Stepwise mutation of an antibody Fv against a Shewanella DUF2750 protein

A phenylalanine on a strand, set between a tryptophan and a run of acidic residues, marked the site examined on the target, a DUF2750 domain-containing protein from Shewanella. Nothing was measured; all structures and effects on binding were computed predictions.

Target sequence: MSMMSQVAAFCREVYKTKLLWTIEFEDESLLQWFEEDGSQVLPFWSSESRVTKVIELLKDFDSGVPTSIELDEFEAEWVLDLVASNIRIGPNWTGENLSGTTFEANEMIRRIYRQGKQTSKNT

Starting Fv: VH: QVQLVQSGAEVKKPGASVKVSCKAFGYNFSGYFMHWVRQAPGQGLEWVGWILLFQGIARYAQKFQGRVTMTRDTSISTAYMELSRLRSDDTAVYYCARLRNDFFFTLGSWGQGTMVTVSS VL: DIQMTQSPSSVSASVGDRVTIACQASQYIYYALNWYQQRPGKAPQLLIYKASTLESGVPSRFSGSGSGTDFTLTINSLQPEDFATYYCQQGNAEDVTFGGGTKLEIK

Predicted structure:
Amino acid sequence: MSMMSQVAAFCREVYKTKLLWTIEFEDESLLQWFEEDGSQVLPFWSSESRVTKVIELLKDFDSGVPTSIELDEFEAEWVLDLVASNIRIGPNWTGENLSGTTFEANEMIRRIYRQGKQTSKNT
Amino acid sequence: QVQLVQSGAEVKKPGASVKVSCKAFGYNFSGYFMHWVRQAPGQGLEWVGWILLFQGIARYAQKFQGRVTMTRDTSISTAYMELSRLRSDDTAVYYCARLRNDFFFTLGSWGQGTMVTVSS
Amino acid sequence: DIQMTQSPSSVSASVGDRVTIACQASQYIYYALNWYQQRPGKAPQLLIYKASTLESGVPSRFSGSGSGTDFTLTINSLQPEDFATYYCQQGNAEDVTFGGGTKLEIK
């Protein structure tokens, strides 16, 4: 599955469900990631089942559980912090090395809504 | 509540190395940042670096680059900081500190500190 | 890296006094400013994060304010346990930096 296909699915599914999913650990910390170039990333998935597959694939995630945030809460309360901290979004990352495309937080939001507007036209 | 318990005080000669441990109790170790901060007697706080426990990737303050190595063993919930080529001005209390759950680098829980004394 | 300038370096005050401590960042850090309290011989403890949010268990006589580059910690009605050293710390960049500290002494 191509990275563009994974990004498109993320945007479509998040717009439909209004939920972003990630991994929460026992101390309520969320999964954080650093790229080889030093970029800090928060990975998000568009469904609980996608997160469950990541947890099953990666042994070190054993104590993590899927957790979700509402899209409107993410926009209203998280985006400013993420921009201020230079933290990027990694949508629907997969594989044993857990990798994929990253976006600036505002751009990620813009892409989610762009996909949803296209879907709304068909109904 | 995360508790961080550090290894005991160390006395070293110049040129030696020291390895300080920090064991976490209470929560899963693997999903978190561990910071190391030091404080020379009568002085302020100085950041040494961090390790992201999940990935094992570390970043160090410029002044320690090439002399410090941070590692972890997730099977025993323990982080390590090793400082080599010790000098007398490395005499300090070394703290491990765990990041709070927010998007900033906020040090929410601190170990008790490990005194490292470097003397000829 | 981001330099943090903290003032004053020390202050003497009496129980019941109001004290303010200032912290200035060398560049814009939004609201990524944390405050720590350190009692003699003890590890630092988080007091305030995100400039103005009190950590759980911190008394309401503590408050933080500011954004951008200029930040203030205020302690209303000082108590005996408040005599300690206070540090600000920028959390905006991954290469964390601290202010020089403010020692609050009983008069």
């Amino acid at each position: 599955m191509s990275m563009m296909s994974q990004v498109a699915a993320f945007c479509r599914e998040v717009y439909k469900t209004k939920l972003l999913w990630t991994i929460e650990f026992e101390d309520e910390s969320l999964l954080q990631w650093f790229e080889e170039d030093g970029s800090q990333v928060l990975p998000f998935w568009s469904s609980e089942s996608r997160v469950t597959k990541v947890i099953e694939l990666l042994k070190d995630f054993d104590s993590g559980v899927p957790t979700s945030i509402e899209l409107d809460e993410f926009e209203a309360e998280w985006v400013l912090d993420l921009v201020a901290s230079n933290i990027r979004i990694g949508p629907n990352w997969t594989g044993e090395n857990l990798s994929g495309t990253t976006f600036e937080a505002n751009e990620m939001i813009r892409r989610i809504y762009r996909q949803g507007k296209q879907t709304s036209k068909n109904t | 509540q995360v508790q961080l318990v550090q290894s005991g005080a160390e006395v070293k000669k110049p040129g030696a190395s020291v390895k300080v441990s920090c064991k976490a109790f209470g929560y899963n170790f693997s999903g978190y940042f561990m910071h190391w901060v030091r404080q020379a007697p009568g002085q302020g706080l100085e950041w040494v670096g961090w390790i992201l426990l999940f990935q094992g990737i570390a970043r160090y303050a410029q002044k320690f680059q090439g002399r410090v190595t941070m590692t972890r063993d997730t099977s025993i919930s323990t982080a390590y900081m090793e400082l080599s080529r010790l000098r007398s001005d490395d005499t300090a209390v070394y703290y491990c500190a765990r990041l709070r759950n927010d998007f900033f680098f906020t040090l929410g829980s601190w170990g008790q500190g490990t005194m490292v004394t470097v003397s000829s | 890296d981001i330099q943090m300038t903290q003032s004053p370096s020390s202050v003497s005050a009496s129980v019941g006094d109001r004290v303010t401590i200032a912290c200035q960042a060398s560049q814009y850090i939004y609201y990524a400013l944390n405050w720590y309290q350190q009692r003699p011989g003890k590890a630092p403890q988080l007091l305030i994060y995100k400039a103005s949010t009190l950590e759980s268990g911190v008394p309401s006589r503590f408050s933080g304010s500011g954004s951008g580059t200029d930040f203030t910690l205020t302690i209303n009605s000082l108590q005996p346990e408040d005599f300690a050293t206070y540090y600000c710390q920028q959390g905006n960049a991954e290469d964390v930096t601290f202010g020089g500290g403010t020692k609050l002494e009983i008069k």

Numbering is sequential along each chain and follows no antibody scheme. Antibody residues are labelled heavy or light, and all others belong to the target. The starting Fv served as the initial lead.

Step 1. Heavy Ile57 to Val, heavy Phe103 to Tyr and light Tyr31 to Val amounted to a large predicted loss for binding. Heavy Phe103 in CDR-H3 had rested against Leu42, Trp78, Leu82 and Ile87, while light Tyr31 in CDR-L1 had hydrogen-bonded to the side chain and backbone of Asp81. The variant could not be placed reliably. A hydroxyl among nonpolar residues and the removal of those bonds were both plausible causes.

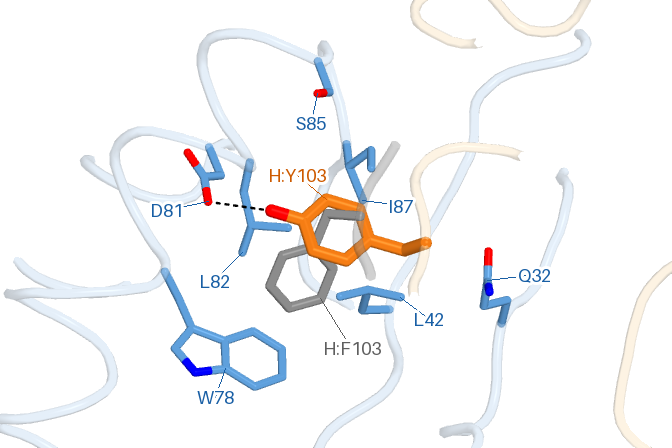
Heavy Phe103 (old side chain, gray) to Tyr (new, orange), with target residues including Leu42, Trp78 and Ile87 in blue. The close-ups each come from a single predicted structure, whose polar contacts are dashed; some don't hold up in repeat predictions, and the text doesn't count them.

Step 2. Heavy Ser30 to Thr, heavy Trp50 to Gln and heavy Gln55 to Arg could be regarded as a steep downgrade to predicted binding. In CDR-H2, heavy Trp50 had lain against Phe34, and heavy Gln55 had touched Trp33 and hydrogen-bonded to the Phe34 backbone. No dependable complex emerged, so a weakened hold on this strand remained an inference.

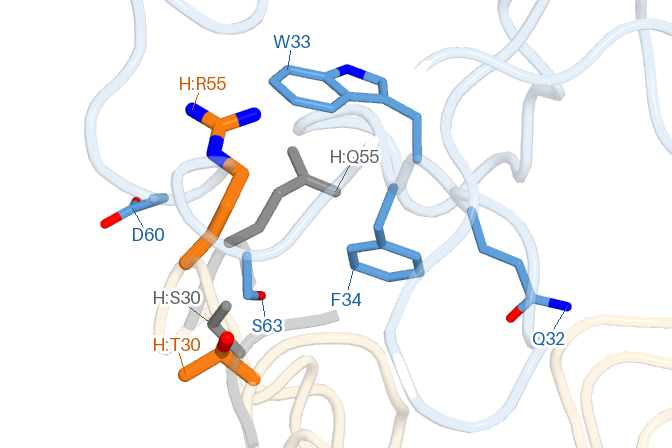
Heavy Gln55 to Arg and heavy Ser30 to Thr, with Trp33, Phe34 and Ser63.

Step 3. Heavy Asn28 to Asp, heavy Asn101 to Phe and heavy Phe104 to Arg read as a large loss in expected affinity. Heavy Asn101 had bonded to the Glu28 backbone, and heavy Phe104 had covered helical Ala84 and Ser85. Heavy Asn28 had grazed Glu26, where an added negative charge might be repelled. The new geometry was too uncertain to separate these effects.

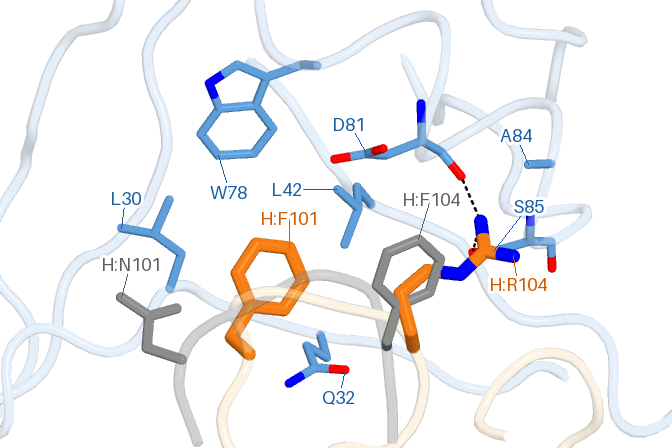
Heavy Asn101 to Phe and heavy Phe104 to Arg, with Leu30, Ala84 and Ser85.

Step 4. Heavy Phe54 to Tyr, heavy Phe103 to Ser and heavy Phe104 to Leu greatly weakened modelled binding. Heavy Phe54 in CDR-H2 had nestled among Leu31, Trp33, Asp60 and Phe61. The variant lacked a credible binding mode, perhaps because removing two rings left CDR-H3 too little nonpolar surface for the Leu42 and Trp78 patch and the adjoining helix.

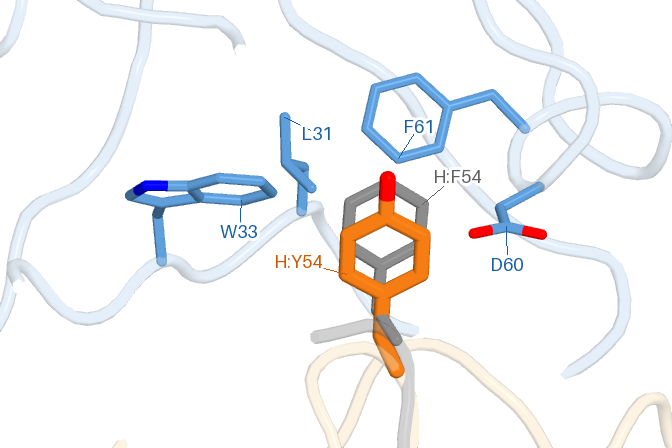
Heavy Phe54 to Tyr, with Leu31, Trp33, Asp60 and Phe61.

Step 5. The computed outcome of heavy Phe105 to Trp and light Tyr30 to Met was a loss of binding. Heavy Phe105 had only brushed Phe34 and Gln40, and light Tyr30 had leaned on Ala84. Crowding by the larger indole or loss of a flat ring against the helix might have contributed, but the new contacts could not be assigned.

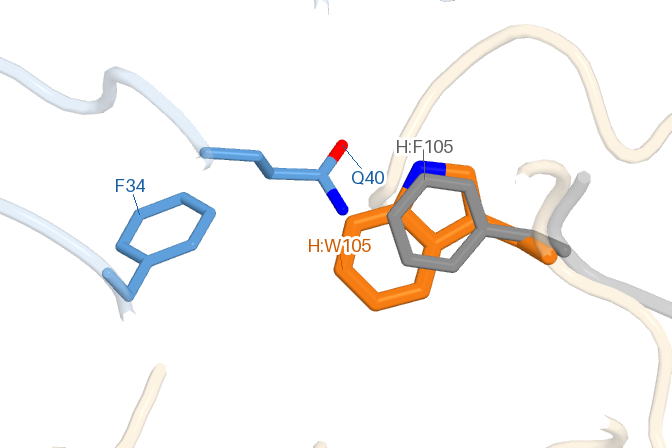
Heavy Phe105 to Trp, with Phe34 and Gln40.

Step 6. Heavy Phe33 to Pro and light Ala32 to Val amounted to a predicted gain for binding, and the variant became the current lead. Heavy Pro33 in CDR-H1 kept the contact with Phe34, while light Val32 reached Ala84, which the shorter alanine had not steadily done. The Fv shifted, bringing heavy Asn28 to Phe25 and Asp27 and heavy Trp50 to Gly38, at costs that included the salt bridge from heavy Arg98 to Asp27. A closer nonpolar fit may have outweighed the losses.

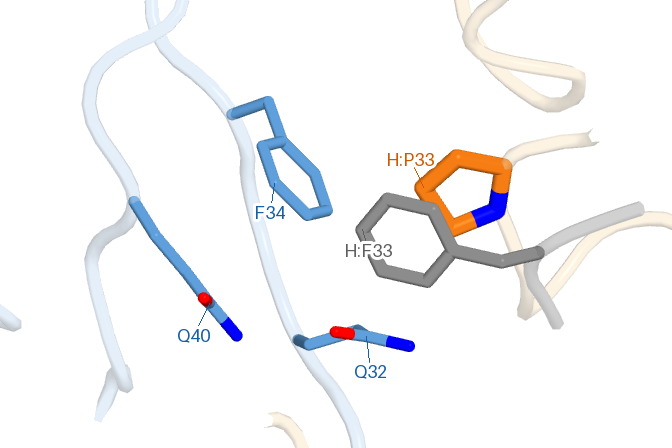
Heavy Phe33 to Pro, with Gln32, Phe34 and Gln40.

Step 7. Heavy Phe103 to Ile and heavy Phe105 to Gln could be regarded as neutral for predicted binding and were not kept. Heavy Phe103, which in the current lead met Leu30, Gln32 and Leu42, gave way to an isoleucine against Asp81, Leu82 and Ile87. Heavy Gln105 stayed marginal at Phe34. One set of packing contacts apparently substituted for another.

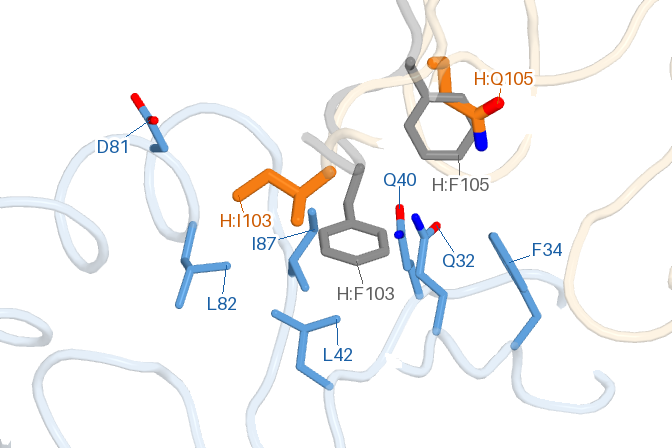
Heavy Phe103 to Ile and heavy Phe105 to Gln, with Phe34, Leu42, Leu82 and Ile87.

Step 8. Heavy Asn28 to Ile, heavy Phe54 to Met and light Glu94 to Asn read as a gain in expected affinity, and all were carried forward. Light Glu94 in CDR-L3 had sat near the like charge of Asp37; the neutral amide instead hydrogen-bonded to the Gly38 backbone. Flexible heavy Met54 retained Asp60 and Phe61 and added Phe25, although heavy Ile28 gave up Phe25 and Asp27. Heavy Arg59 bonded to the Glu35 backbone, and the heavy Arg98 salt bridge returned. Relief of repulsion was a plausible contributor, but no mutation was isolated.

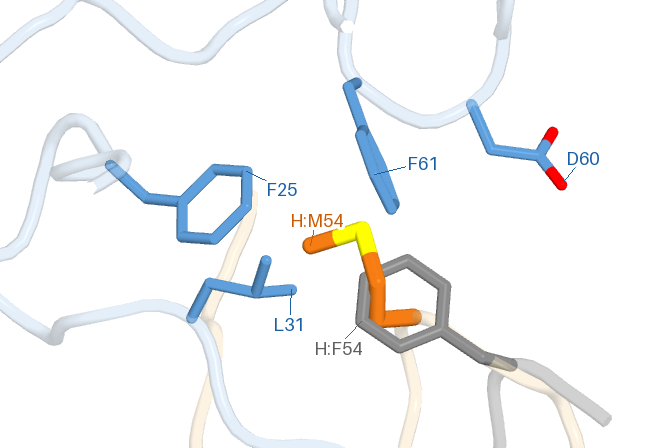
Heavy Phe54 to Met, with Phe25, Asp60 and Phe61.

Step 9. Heavy Gly31 to Thr and heavy Asp102 to Lys weakened modelled binding and were discarded. Heavy Thr31 exchanged the glycine's backbone hydrogen bond to Ser29 for packing against Phe25. Heavy Lys102, replacing a residue with no lasting target contact, only skimmed Asp81 and formed no salt bridge. Heavy Arg59 also lost its bond to Glu35, so the new contacts may not have repaid the broken ones.

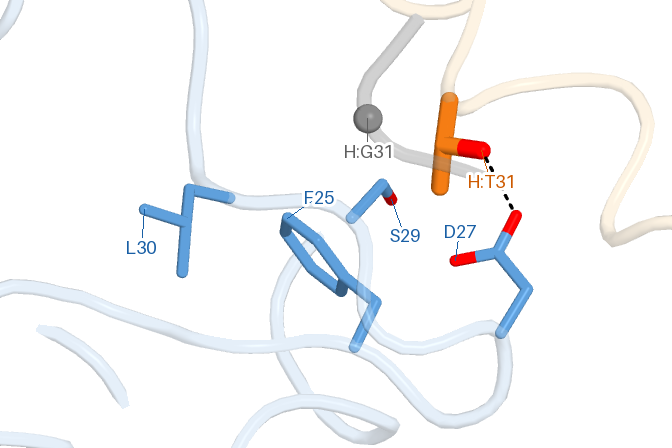
Heavy Gly31 to Thr, with Phe25, Asp27 and Ser29.

Step 10. The computed outcome of heavy Phe103 to Ala and heavy Phe104 to Gly was a loss of binding. Heavy Phe103 had spanned Leu30, Gln32, Leu42, Trp78 and Ile87, none of which alanine held. Heavy Phe104 had covered Asp81 and Ser85, whereas glycine made only glancing contacts. The Fv moved, and the loss of buried hydrophobic surface was the likeliest cost.

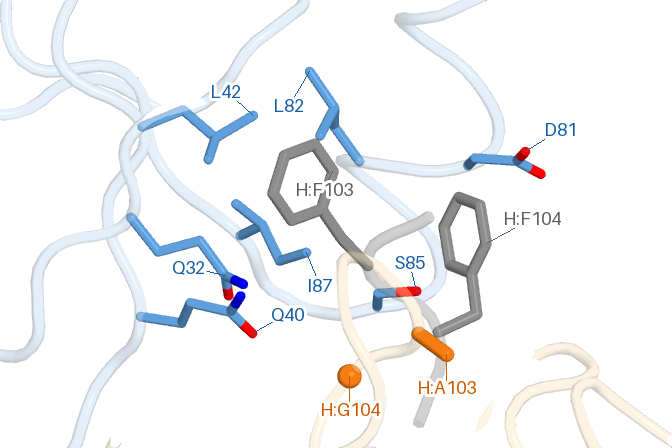
Heavy Phe103 to Ala and heavy Phe104 to Gly, with Leu42, Asp81, Ser85 and Ile87.

Step 11. Heavy Pro33 to Gln, heavy Gln55 to Trp and heavy Leu99 to Glu amounted to a predicted loss for binding. Heavy Gln33 and heavy Glu99 both turned faint contacts with Gln32 into hydrogen bonds. Heavy Trp55 reached Phe25, Leu31, Asp60 and Phe61 but abandoned Trp33 and the Phe34 backbone, and the salt bridge to Asp27 broke. The new polar bonds may have added little once the cost of shedding water was paid.

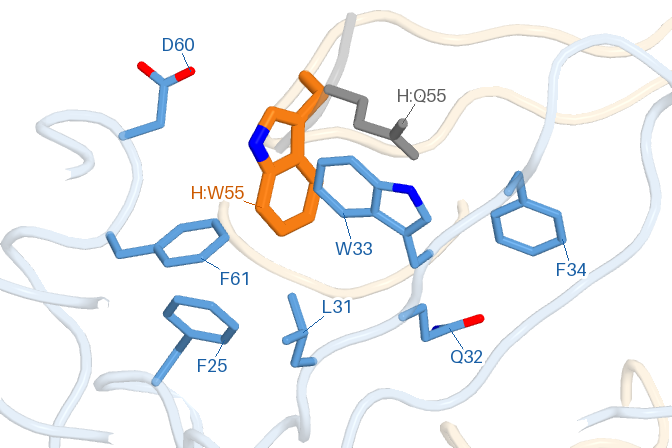
Heavy Gln55 to Trp, with Phe25, Trp33, Phe34 and Phe61.

Step 12. Heavy Arg59 to Lys, heavy Phe104 to Asn and light Asn92 to Val could be regarded as a downgrade to predicted binding. Lysine kept the charge of heavy Arg59 but lost its bonds to the Glu35 and Glu36 backbones, suggesting that the branched guanidinium suited that stretch. Heavy Asn104 traded ring packing on the helix for a hydrogen bond to Ser85, and light Val92 gained only slight contact near Ala84.

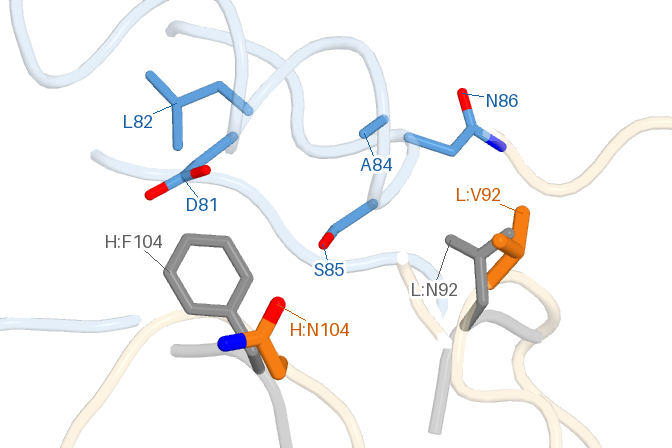
Heavy Phe104 to Asn and light Asn92 to Val, with Asp81, Ala84 and Ser85.

Step 13. Heavy Ile28 to His, light Lys50 to Tyr and light Asn92 to His read as a loss in expected affinity. Both histidines added contacts, heavy His28 with Phe25 and Asp27 and light His92 with the Ala84 backbone. However, the salt bridge from light Lys50 in CDR-L2 to Asp81 disappeared, as did that from heavy Arg98 to Asp27. Losing charge pairing on this acidic surface probably outweighed the additions.

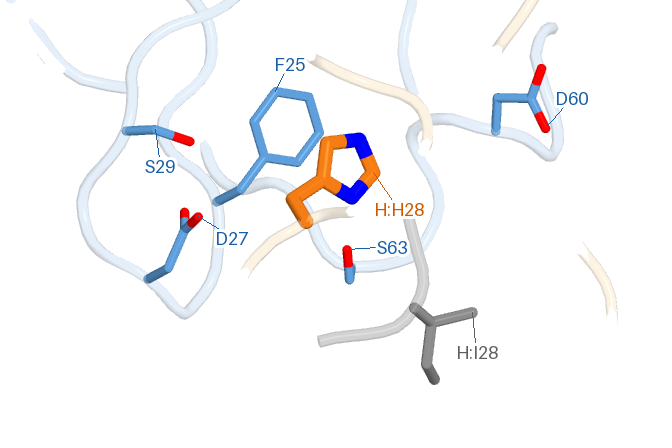
Heavy Ile28 to His, with the old Fv overlaid on the new pose near Phe25 and Asp27.

Step 14. Heavy Met54 to Trp, heavy Phe104 to His and light Tyr30 to Ile greatly weakened modelled binding. Heavy Trp54 swapped Phe25 for Trp33 and Leu58, and heavy His104 kept Asp81 but lost Ser85. Light Ile30 still met Ala84, yet neighbouring light Tyr31 lost its hydrogen bonds to the Leu80 and Asp81 backbones. A looser grip on the helix could have explained part of the decline.

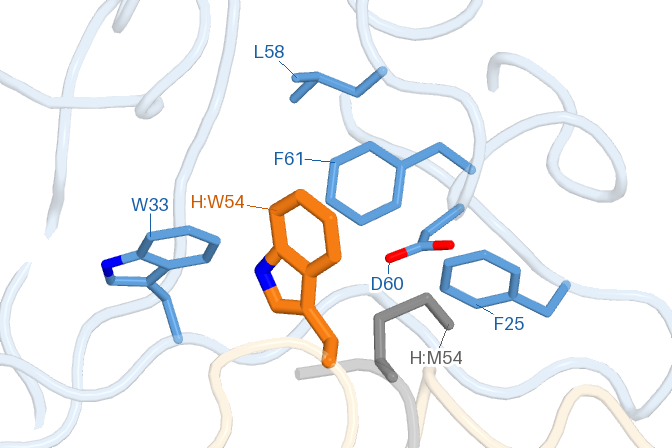
Heavy Met54 to Trp, with Phe25, Trp33, Leu58 and Phe61.

Step 15. The computed outcome of heavy Ser30 to Ile, heavy Trp50 to Asp and heavy Phe103 to Leu was no real change in binding, and the current lead stood. Heavy Ile30 replaced a hydrogen bond to Asp27 with packing against Phe25, heavy Asp50 still met Phe34, and heavy Leu103 disengaged from the target. The Fv repositioned, gaining other contacts at Asp27 and Gln32 while losing bonds to Phe34 and Glu35. The contacts did not readily explain this tolerance.

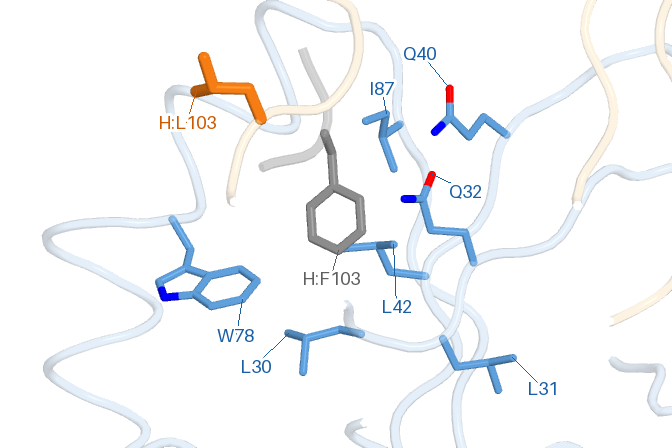
Heavy Phe103 to Leu, with Leu30, Leu42, Trp78 and Ile87.

Step 16. Heavy Gly31 to Thr, heavy Leu52 to Phe and heavy Leu99 to Gln amounted to a predicted gain for binding and were retained. Heavy Thr31 lay against Phe25 and, unlike in step 9, also hydrogen-bonded to Ser29. The broader heavy Phe52 covered Gln32 as well as Phe34, while heavy Gln99 remained peripheral. Heavy Ile28 engaged Asp27, although heavy Arg98 lost its salt bridge and heavy Arg59 its bond to Glu35. Fuller coverage of the loop and strand was a reasonable explanation.

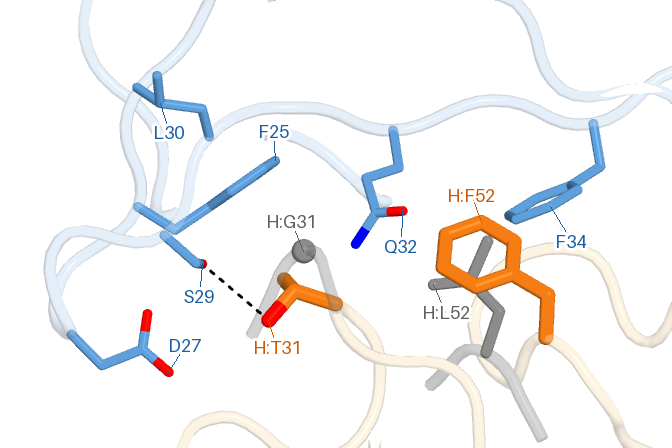
Heavy Gly31 to Thr and heavy Leu52 to Phe, with Phe25, Ser29, Gln32 and Phe34.

The best design combined steps 6, 8 and 16. Its interface was modelled with confidence, and it was predicted to bind far better than the starting Fv.

Final Fv: VH: QVQLVQSGAEVKKPGASVKVSCKAFGYIFSTYPMHWVRQAPGQGLEWVGWIFLMQGIARYAQKFQGRVTMTRDTSISTAYMELSRLRSDDTAVYYCARQRNDFFFTLGSWGQGTMVTVSS VL: DIQMTQSPSSVSASVGDRVTIACQASQYIYYVLNWYQQRPGKAPQLLIYKASTLESGVPSRFSGSGSGTDFTLTINSLQPEDFATYYCQQGNANDVTFGGGTKLEIK

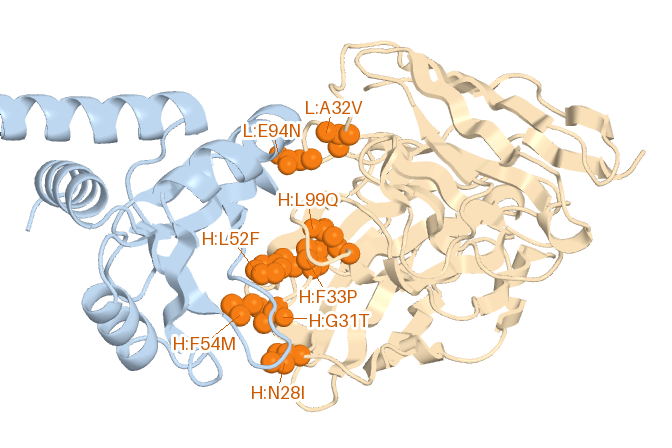
The final complex, with the target in pale blue, the Fv in pale orange and side chains differing from the start as orange spheres.

Because mutations always came in groups, preferences at single positions remained inferences. Along the Gln32 to Phe34 stretch, the predictions favored nonpolar cover from heavy Pro33, heavy Trp50 and heavy Phe52, with the amide of heavy Gln55 available to the target backbone. Around Phe25, they favored branched heavy Ile28 and heavy Thr31 and flexible heavy Met54. The Leu42 and Trp78 patch suited a bulky hydrophobe at heavy position 103: variants carrying Ile or Leu matched Phe, whereas those carrying Tyr, Ser or Ala fell behind.

On the helix, the predictions favored light Tyr31 and light Lys50 as hydrogen-bonding and charged partners for Asp81, light Tyr30 and light Val32 against Ala84, and heavy Phe104, whose every replacement accompanied a loss. They argued against an acidic side chain near Asp37, against stripping the CDR-H3 rings, and against accepting new hydrogen bonds at the price of established contacts with the strand or helix.